An exposed tyrosine sits on a helix at the heart of this site, within reach of both antibody chains. It belongs to a DUF4911 domain-containing protein from Syntrophotalea acetylenica, and the sequence shown may be one domain of it. The binder is an antibody Fv, made of VH and VL.

Target: MLDKRWYVVSRRDIGYLRFILESYDGLLFMRTVDAATGTIEVGFHPSRRQDALALLHALSDEVGLAPADPPRLTDPPVV

Starting design: VH: QVQLQESGPGLVKPSETLSLTCSVSGGSISSGVWTWIRQPPGKGLEWVGYIIFLGGTKYNPSLKSRITISVAPSKNHFSLELTSMTAADTAVYYCARLTFSEQDDSNYWGQGTLVTVSS VL: DIVMTQSPVSLPVTPGEPASISCNSSQSLVDDDGIRYLDWYLQKPGQSPKLMIYLASDRAFGVPDRFSGSGSGTDFTLKISRVEAEDVGVYYCMQWLKLPLTFGPGTRVDIK

Backbone model:
């Protein structure tokens, strides 16, 4: 089971963040939760937690990562 | 202000290894995307590879088996080794700190160093 | 590899006139989030490349507003509304959606 962290980042920086994270082969798994707000989910294996968090800490000033709460699951509206 | 400068031999014999160093001043090499890009005379730009903080590396697949990019944090340098040089590798080699983010439009490039492979 | 092409190869311009440069990619440069992974660089004579436009349409710091970028999918355009003498050089588009990073072959902008 992956550990997960959530962040808000400028929408214009989502691509750069993905570019950086993909350079660390299997350390971090990123997905965009909401592109309009810049909310992203970052997952990592618990055995790699120290390395994953160190990378996220090093990135925080470079790309302005702001910790966020887990998103709430909601059903899509019935139309 | 971050400044980058390439250093190394301007002339390399065929089949030998090119070694270039990029010296970084005015900033720390501990974070950023530290990149090598080359430009054959009169031609366009080709990405060679990069190293990023905490040791991530990516290399151009067309050169992958010949490239090694490394960092020397204590000297604030990063380096390129390119083995088995041929005439096709003659180019100006740039080191750069590339950023693709809104928060930092500070793509810093060295002035470039011409490397000629002579038979 | 994503192949990048540019047109025209050479663009002689009169100062004060507009200029337009096209860049084309072999694959879409737009991801599922609508992010456009296309940057523009200017290499002035004798200098290193300088970032002008990032994310297809955003001007880098200090870049005059006469420069604008547009496009999506596989087709992107850089426009200069009024060319100045300092705008001379070779303009490169670059994609960073997929590795390897690839550049267009360049468009030379010169004063007539």
């Amino acid at each position: 089971m992956l550990d997960k962290r959530w962040y808000v980042v400028s929408r214009r920086d989502i691509g750069y963040l993905r570019f950086i994270l993909e350079s660390y082969d299997g350390l971090l798994f990123m997905r965009t939760v909401d592109a309009a707000t810049g909310t992203i989910e970052v997952g990592f294996h618990p055995s790699r937690r120290q390395d994953a968090l160190a990378l996220l800490h090093a990135l925080s000033d470079e790309v302005g990562l702001a910790p966020a709460d887990p998103p709430r699951l909601t059903d899509p509206p019935v139309v | 202000q971050v400044q980058l400068q390439e250093s190394g031999p301007g002339l390399v014999k065929p089949s030998e290894t090119l070694s270039l160093t990029c010296s970084v001043s005015g900033g720390s090499i501990s974070s950023g995307v530290w990149t090598w890009i080359r430009q054959p005379p009169g031609k366009g730009l080709e990405w060679v590879g990069y190293i990023i903080f905490l040791g991530g590396t990516k290399y151009n697949p067309s050169l992958k088996s010949r490239i090694t990019i490394s960092v020397a944090p204590s000297k604030n340098h990063f380096s390129l080794e390119l083995t088995s040089m041929t005439a096709a590798d003659t180019a100006v080699y740039y080191c750069a700190r590339l950023t693709f983010s809104e928060q930092d439009d500070s793509n810093y490039w060295g002035q470039g160093t011409l490397v000629t492979v002579s038979s | 590899d994503i192949v990048m092409t540019q047109s025209p190869v050479s663009l002689p311009v009169t100062p004060g006139e507009p200029a337009s440069i096209s860049c084309n990619s072999s694959q879409s440069l737009v991801d599922d989030d609508g992010i456009r992974y296309l940057d523009w660089y200017l290499q002035k004579p004798g200098q290193s490349p300088k970032l002008m436009i990032y994310l297809a349409s955003d001007r880098a710091f200090g870049v005059p507003d006469r420069f604008s970028g547009s496009g999506s999918g596989t087709d992107f355009t850089l426009k200069i509304s009024r060319v100045e003498a300092e705008d001379v050089g070779v303009y490169y588009c670059m994609q960073w959606l997929k590795l390897p990073l690839t550049f267009g072959p360049g468009t030379r902008v010169d004063i007539k």

Residues are numbered sequentially along each chain, not by an antibody scheme. The tyrosine is Tyr16 of the target. Near it lie Phe19, three arginines (Arg11, Arg12, Arg18) and an acidic patch at Asp61 and Glu62. In the starting model VH covers Tyr16 and Phe19, while VL reaches Gly15, Phe19 and the arginines.

The structures are models, and every outcome is a computed interface score that no experiment has checked.

## Trial 1: VH 53, 100 and 107

What if VH takes phenylalanine 53 to tyrosine in CDR-H2, with phenylalanine 100 to tyrosine and asparagine 107 to glutamine in CDR-H3?

Result: The triple variant is a poorer predicted binder, so the parent sequence stays. Phe53 packs on the target's Ala58 and Leu59, and its backbone hydrogen-bonds to Tyr24; Tyr53 keeps no steady contact. Phe100 packs on Tyr16 and Phe19, but Tyr100 only grazes Arg12, Asp13 and Glu62. Residue 107 is idle either way. Lost apolar contact is a likely reason, shared between two positions.

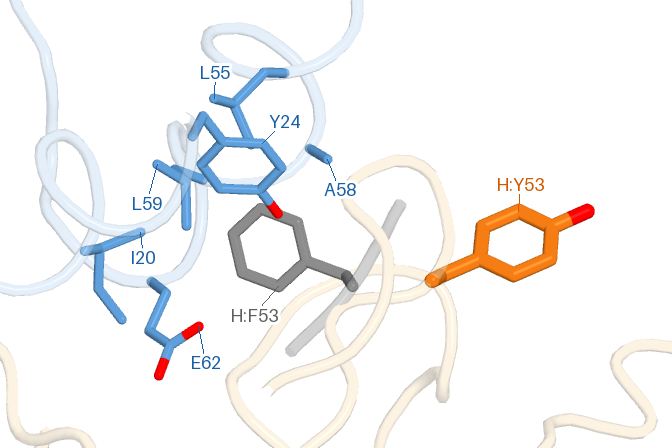
VH phenylalanine 53 to tyrosine, old side chain gray and new one orange, beside the target's Tyr24, Ala58 and Leu59 in blue. The close-ups each come from a single predicted structure, whose polar contacts are dashed; the text goes by what most predictions agree on, which may be fewer bonds.

## Trial 2: VH 54 and 99

Can VH carry leucine 54 to tyrosine in CDR-H2 together with threonine 99 to isoleucine in CDR-H3?

Result: The pair scores level with the parent sequence, which is kept. Leu54 packs on the target's Tyr24 and Leu55, whereas Tyr54 holds only a backbone hydrogen bond to Tyr24. Thr99 packs on Tyr16, and Ile99 adds Phe19. The extra apolar contact at 99 may offset the loss at 54.

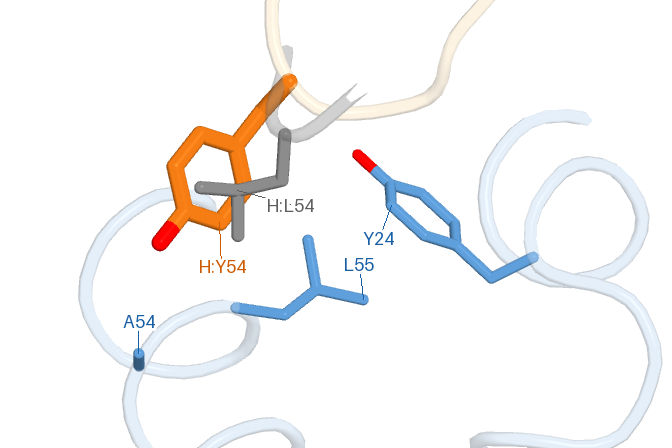
VH leucine 54 to tyrosine, near the target's Tyr24, Ala54 and Leu55.

## Trial 3: VH 33, VL 33 and 37

How does the design respond to valine 33 to isoleucine in CDR-H1 of VH, plus aspartate 33 to leucine and tyrosine 37 to lysine in CDR-L1 of VL?

Result: This trio ranks lower, and the parent sequence stands. VH Ile33 keeps Tyr16 and Phe19 and adds Ile20. VL Asp33 gives up its hydrogen bond to Thr32, and Leu33 packs on Ile14 instead. VL Tyr37 packs on Gly15 and hydrogen-bonds to Arg18; Lys37 stays on Gly15 but loses Arg18. Exchanging an acid and a tyrosine for leucine and a positive lysine probably suits this arginine-rich edge badly.

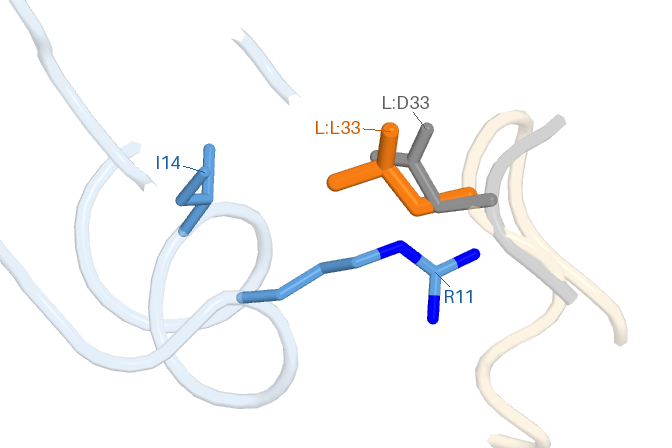
VL aspartate 33 to leucine, near the target's Arg11 and Ile14, with the old binder laid onto the new pose.

## Trial 4: VL 33, 35 and 37

What follows from three mutations in CDR-L1 of VL: aspartate 33 to tyrosine, isoleucine 35 to proline and tyrosine 37 to glutamate?

Result: The calculation disfavors the variant, leaving the parent sequence in place. Tyr33 still packs on the target's Thr32 and Ala35 and adds Ile14, but loses the hydrogen bond to Thr32. Pro35 drops the packing Ile35 had on Ile14 and Gly15. Glu37 forms a salt bridge with Arg18, replacing Tyr37's hydrogen bond there and its packing on Gly15. One more charge pair apparently does not repay the lost packing.

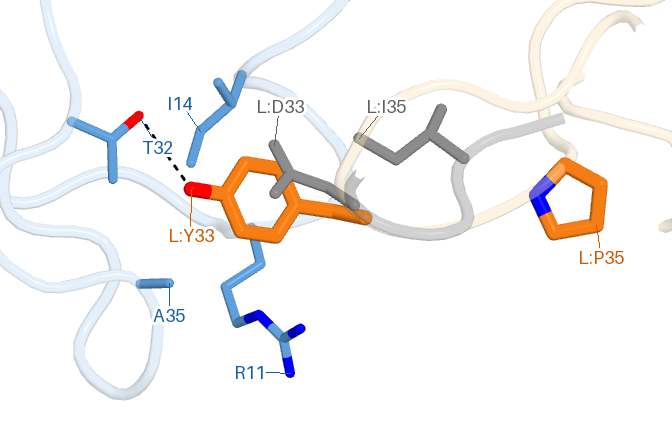
VL aspartate 33 to tyrosine and isoleucine 35 to proline, near the target's Arg11, Ile14, Thr32 and Ala35, with the old binder laid onto the new pose.

## Trial 5: VH 52, VL 37 and 101

Does the interface accept isoleucine 52 to leucine in CDR-H2 of VH, with tyrosine 37 to lysine in CDR-L1 and leucine 101 to proline in CDR-L3 of VL?

Result: The variant scores below the parent sequence, which is retained. VH Leu52 packs on the same target residues as Ile52: Ile20, Ser23 and Tyr24. In VL, Lys37 merely brushes Gly15 and Tyr16, and Pro101 loses Leu101's packing on Phe19. Weaker VL contact is the likelier cause, though the three mutations are not separated.

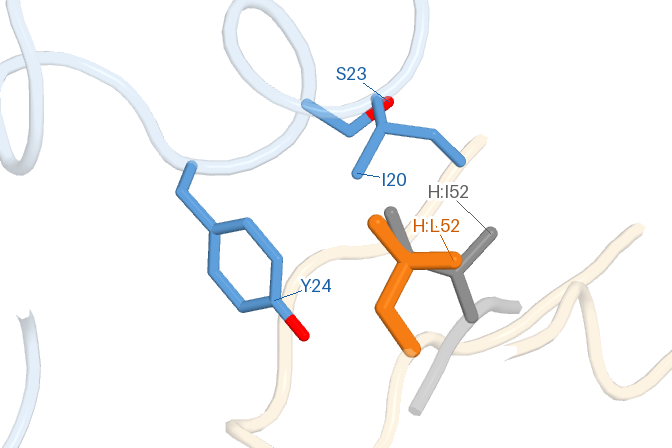
VH isoleucine 52 to leucine, near the target's Ile20, Ser23 and Tyr24.

## Trial 6: VH 50 and 54, VL 101

What do tyrosine 50 to arginine and leucine 54 to tyrosine in CDR-H2 of VH do alongside leucine 101 to aspartate in CDR-L3 of VL?

Result: The combination ranks far lower, and the parent sequence remains. The model finds no reliable placement for the variant, so its new contacts cannot be read. In the parent sequence, VH Tyr50 and VL Leu101 both pack on Phe19, and Tyr50 hydrogen-bonds to Ser23. Putting charge at two positions facing an apolar ring is a plausible cause; Tyr54 was tolerated in trial 2, in other company.

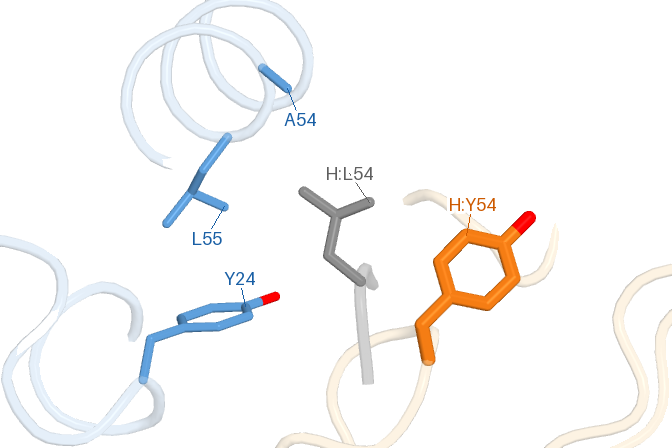
VH leucine 54 to tyrosine, near the target's Tyr24, Ala54 and Leu55, with the variant laid onto the earlier pose.

## Trial 7: VH 56 and 100

What if glycine 56 to valine in CDR-H2 of VH is paired with phenylalanine 100 to tyrosine in CDR-H3?

Result: The pair is a better predicted binder, and both mutations pass into the new parent sequence. Gly56 only skims the target's Ser23 and Tyr24, while Val56 packs on both. Tyr100 trades Phe100's packing on Tyr16 and Phe19 for light contact with Arg12, Asp13 and Tyr16. Valine's added apolar surface may help; the share owed to Tyr100, part of a losing trio in trial 1, stays open.

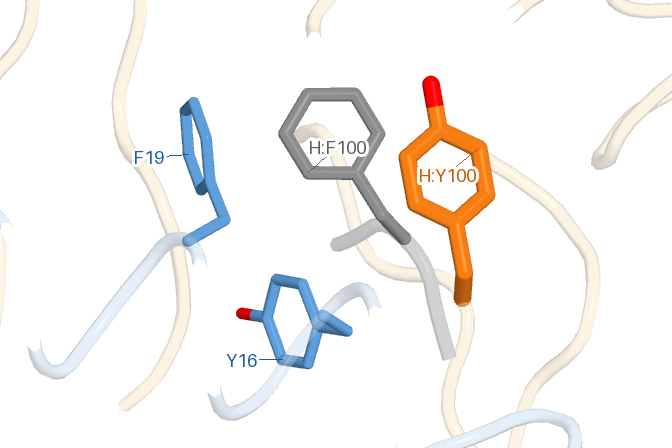
VH phenylalanine 100 to tyrosine, near the target's Tyr16 and Phe19.

## Trial 8: VH 103 and VL 35

How does glutamine 103 to asparagine in CDR-H3 of VH fare with isoleucine 35 to serine in CDR-L1 of VL?

Result: This variant scores far below the parent sequence, which is unchanged. VH Gln103 touches Asp61, Glu62 and Gly64 lightly, and Asn103 finds nothing steady. VL Ile35 packs on Ile14 and Gly15, but Ser35 just grazes Arg11. VL Asp33 also loses a salt bridge with Arg18. Small, polar serine probably cannot replace isoleucine's apolar contact.

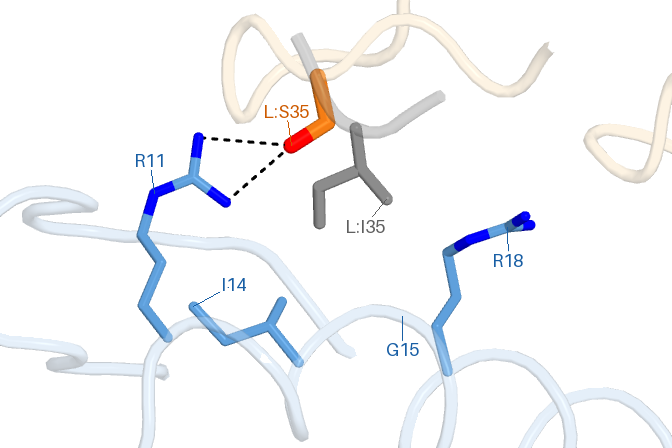
VL isoleucine 35 to serine, near the target's Arg11, Ile14, Gly15 and Arg18.

## Trial 9: VH 33, 50 and 98

Can VH take valine 33 to leucine in CDR-H1, tyrosine 50 to aspartate in CDR-H2 and leucine 98 to glutamine in CDR-H3?

Result: The trio is strongly disfavored by the calculation, and the parent sequence holds. Leu33 keeps Phe19 but loses Val33's packing on Tyr16. Tyr50 packs on Phe19 and hydrogen-bonds to Ser23; Asp50 only brushes Phe19. Residue 98 touches Tyr16 lightly in both versions. A charged aspartate is likely a poor partner for Phe19, although Leu33 may contribute.

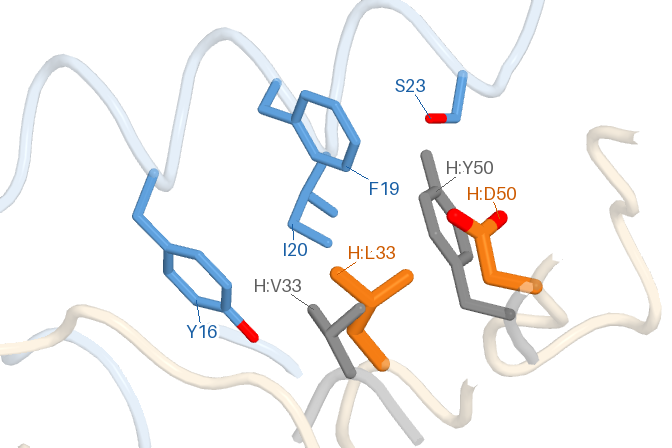
VH valine 33 to leucine and tyrosine 50 to aspartate, near the target's Tyr16, Phe19, Ile20 and Ser23.

## Trial 10: VH 53, 102 and 103

What happens when phenylalanine 53 to tyrosine in CDR-H2 of VH joins glutamate 102 to serine and glutamine 103 to asparagine in CDR-H3?

Result: The variant ranks higher, and all three mutations enter the new parent sequence. Tyr53 keeps the backbone hydrogen bond to Tyr24, adds hydrogen bonds to Tyr16 and Glu62, and packs on Ile20, Ala58 and Leu59. Ser102 gives up Glu102's salt bridge with Arg12 but keeps hydrogen bonding to Asp13. Asn103 packs on Glu62. Tyrosine's mix of ring and hydroxyl may suit this mixed surface, but the trio shares the credit.

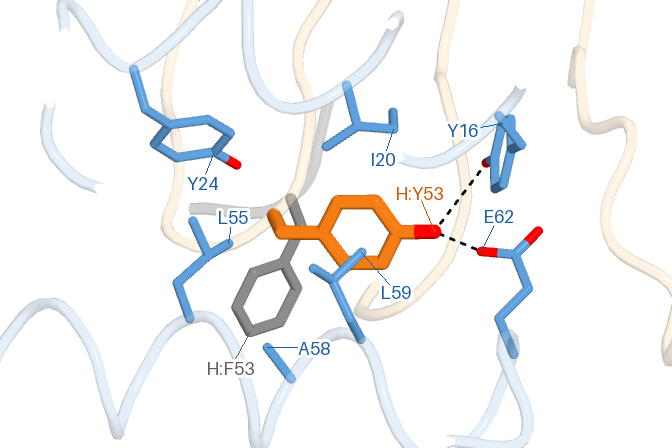
VH phenylalanine 53 to tyrosine, near the target's Tyr16, Ile20, Ala58, Leu59 and Glu62.

## Trial 11: VH 99 and 105

Are threonine 99 to glycine and aspartate 105 to asparagine, both in CDR-H3 of VH, of any consequence?

Result: The pair scores about the same as the parent sequence, which is kept. Thr99 hydrogen-bonds to the target's Tyr16 and Glu62, while Gly99 barely reaches Tyr16. Asp105 has a salt bridge with Arg12, and Asn105 makes only light contact. The contacts do not explain why these losses cost so little.

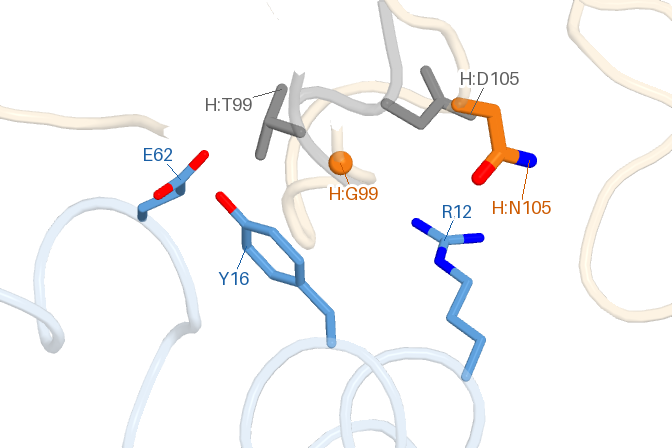
VH threonine 99 to glycine and aspartate 105 to asparagine, near the target's Arg12, Tyr16 and Glu62.

## Trial 12: VH 31 and 98

What do serine 31 to aspartate in CDR-H1 and leucine 98 to tryptophan in CDR-H3 do to VH?

Result: Neither gain nor loss of note is predicted, and the parent sequence continues. Ser31 skims the target's Glu62, and Asp31 skims Ala58 as well. Leu98 and Trp98 both touch Tyr16 only lightly. With contact this slight before and after, a small effect is unsurprising.

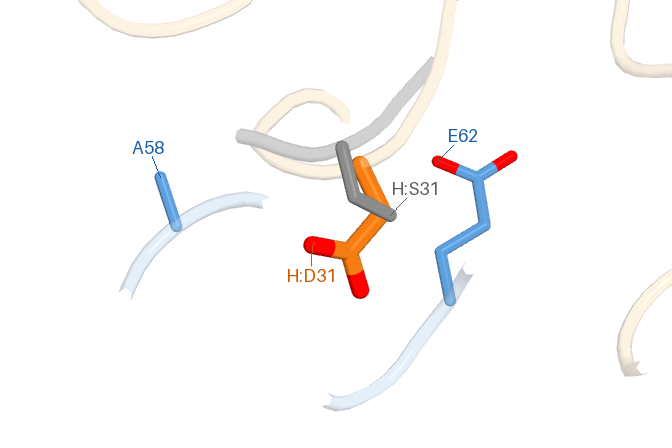
VH serine 31 to aspartate, near the target's Ala58 and Glu62.

## Trial 13: VH 102 and 103

Does CDR-H3 of VH work as well with serine 102 to tyrosine and asparagine 103 to alanine?

Result: The variant ranks level with the parent sequence, which stays. Tyr102 keeps the backbone hydrogen bond to Asp13, loses a second one there, and packs on Ser10 and Arg12. Ala103 drops Asn103's packing on Glu62. The larger tyrosine may make up for what alanine gives away.

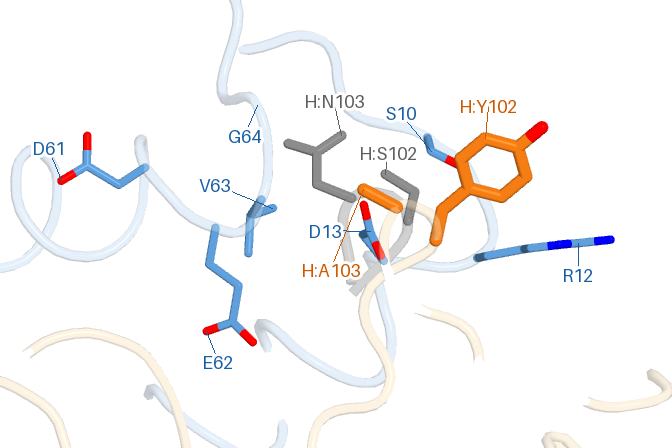
VH serine 102 to tyrosine and asparagine 103 to alanine, near the target's Ser10, Arg12, Asp13 and Glu62.

## Trial 14: VH 99 and 101

What if two CDR-H3 side chains in VH are trimmed, threonine 99 to serine and serine 101 to alanine?

Result: The calculation favors the pair, and both mutations are carried into the new parent sequence. Ser99 only brushes Tyr16 and Glu62, where Thr99 had hydrogen bonds. Ala101 still packs on those two residues but loses Ser101's packing on Val63 and its hydrogen bond to Glu62's backbone. These direct changes do not explain the gain. Nearby, VH Tyr53 now packs on Glu62 and Leu54 on Ala58, which may help.

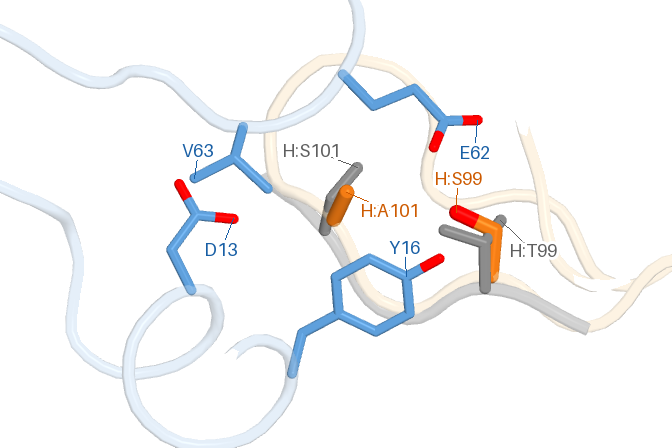
VH threonine 99 to serine and serine 101 to alanine, near the target's Tyr16, Glu62 and Val63.

## Trial 15: VH 100 and 102

How does VH respond to tyrosine 100 to phenylalanine and serine 102 to glycine in CDR-H3?

Result: The pair is a poorer predicted binder, so the parent sequence stays. Phe100 packs on Tyr16 and Phe19 but loses Tyr100's backbone hydrogen bond to Arg12. Ser102 packs on Arg12 and hydrogen-bonds to Asp13; Gly102 has no steady contact. Glycine's missing side chain is a plausible cause, though Phe100 could share it.

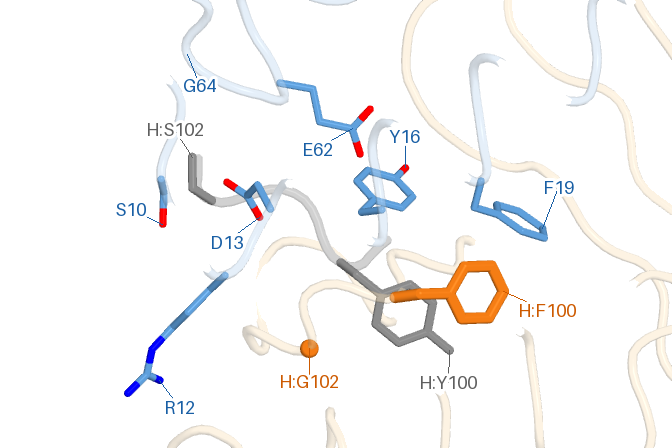
VH tyrosine 100 to phenylalanine and serine 102 to glycine, near the target's Arg12, Asp13, Tyr16 and Phe19.

## Trial 16: VH 52 and 104

Can VH swap isoleucine 52 to valine in CDR-H2 and aspartate 104 to histidine in CDR-H3?

Result: The score hardly moves, and the parent sequence is retained. Val52 packs on the target's Tyr24 just as Ile52 does. His104 still packs on Glu62 and removes a like-charge contact. Meanwhile Tyr53 loses its hydrogen bond to Tyr16, and Ser99 gains one to Glu62, so small gains and losses may cancel.

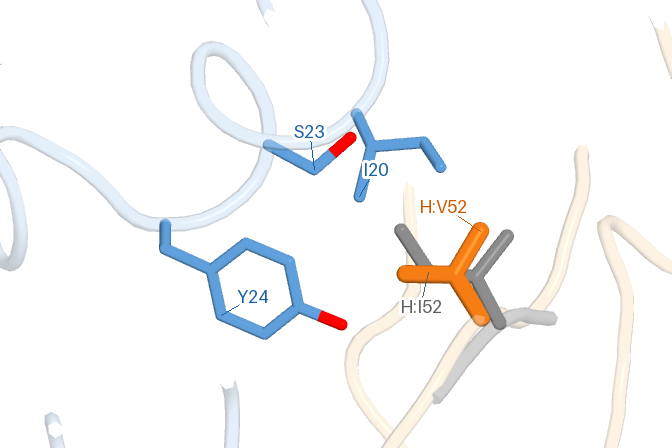
VH isoleucine 52 to valine, near the target's Ile20, Ser23 and Tyr24.

## The best design

The best-scoring sequence is the one set in trial 14. It is predicted to be far better than the starting design, with a confidently modelled interface. Its seven mutations are all in VH: Tyr53, Val56, Ser99, Tyr100, Ala101, Ser102 and Asn103.

Final design: VH: QVQLQESGPGLVKPSETLSLTCSVSGGSISSGVWTWIRQPPGKGLEWVGYIIYLGVTKYNPSLKSRITISVAPSKNHFSLELTSMTAADTAVYYCARLSYASNDDSNYWGQGTLVTVSS VL: DIVMTQSPVSLPVTPGEPASISCNSSQSLVDDDGIRYLDWYLQKPGQSPKLMIYLASDRAFGVPDRFSGSGSGTDFTLKISRVEAEDVGVYYCMQWLKLPLTFGPGTRVDIK

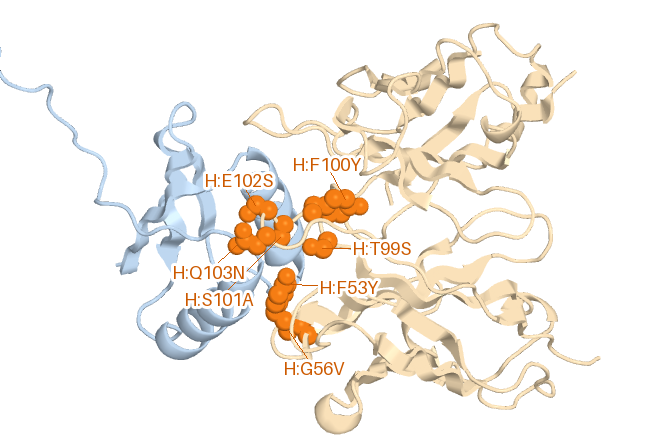
The whole final complex, target pale blue and binder pale orange, with the side chains that differ from the start as orange spheres.

## What this target wants from a binder

The predictions favor an apolar and aromatic core over Tyr16 and Phe19. VH Tyr50 looks central: both charged replacements sit in variants that fall far behind. VH Val33 also belongs here, and its larger replacements appear only in losing groups. In VL, Ile35 and Leu101 call for apolar side chains; proline and a polar or charged residue lose at each, always in company.

Around that core, CDR-H2 does best with mixed character. Tyr53 can join apolar packing to hydrogen bonds with Tyr16 and Glu62, though it has both lost and won in different groups. Val56 adds packing on Ser23 and Tyr24, and position 52 seems to accept valine.

CDR-H3 favors modest side chains. Serine or tyrosine at 102 can serve Asp13, while glycine appears only in a losing pair. Positions 99 and 105 tolerate change better than their contacts suggest.

At the arginine edge, VL Asp31 and Asp33 offer the matching negative charge, and Tyr37 is best left alone, since lysine and glutamate there appear only in losing groups. Above all, the predictions advise against placing charge against Phe19 or stripping apolar contact from VL Ile35.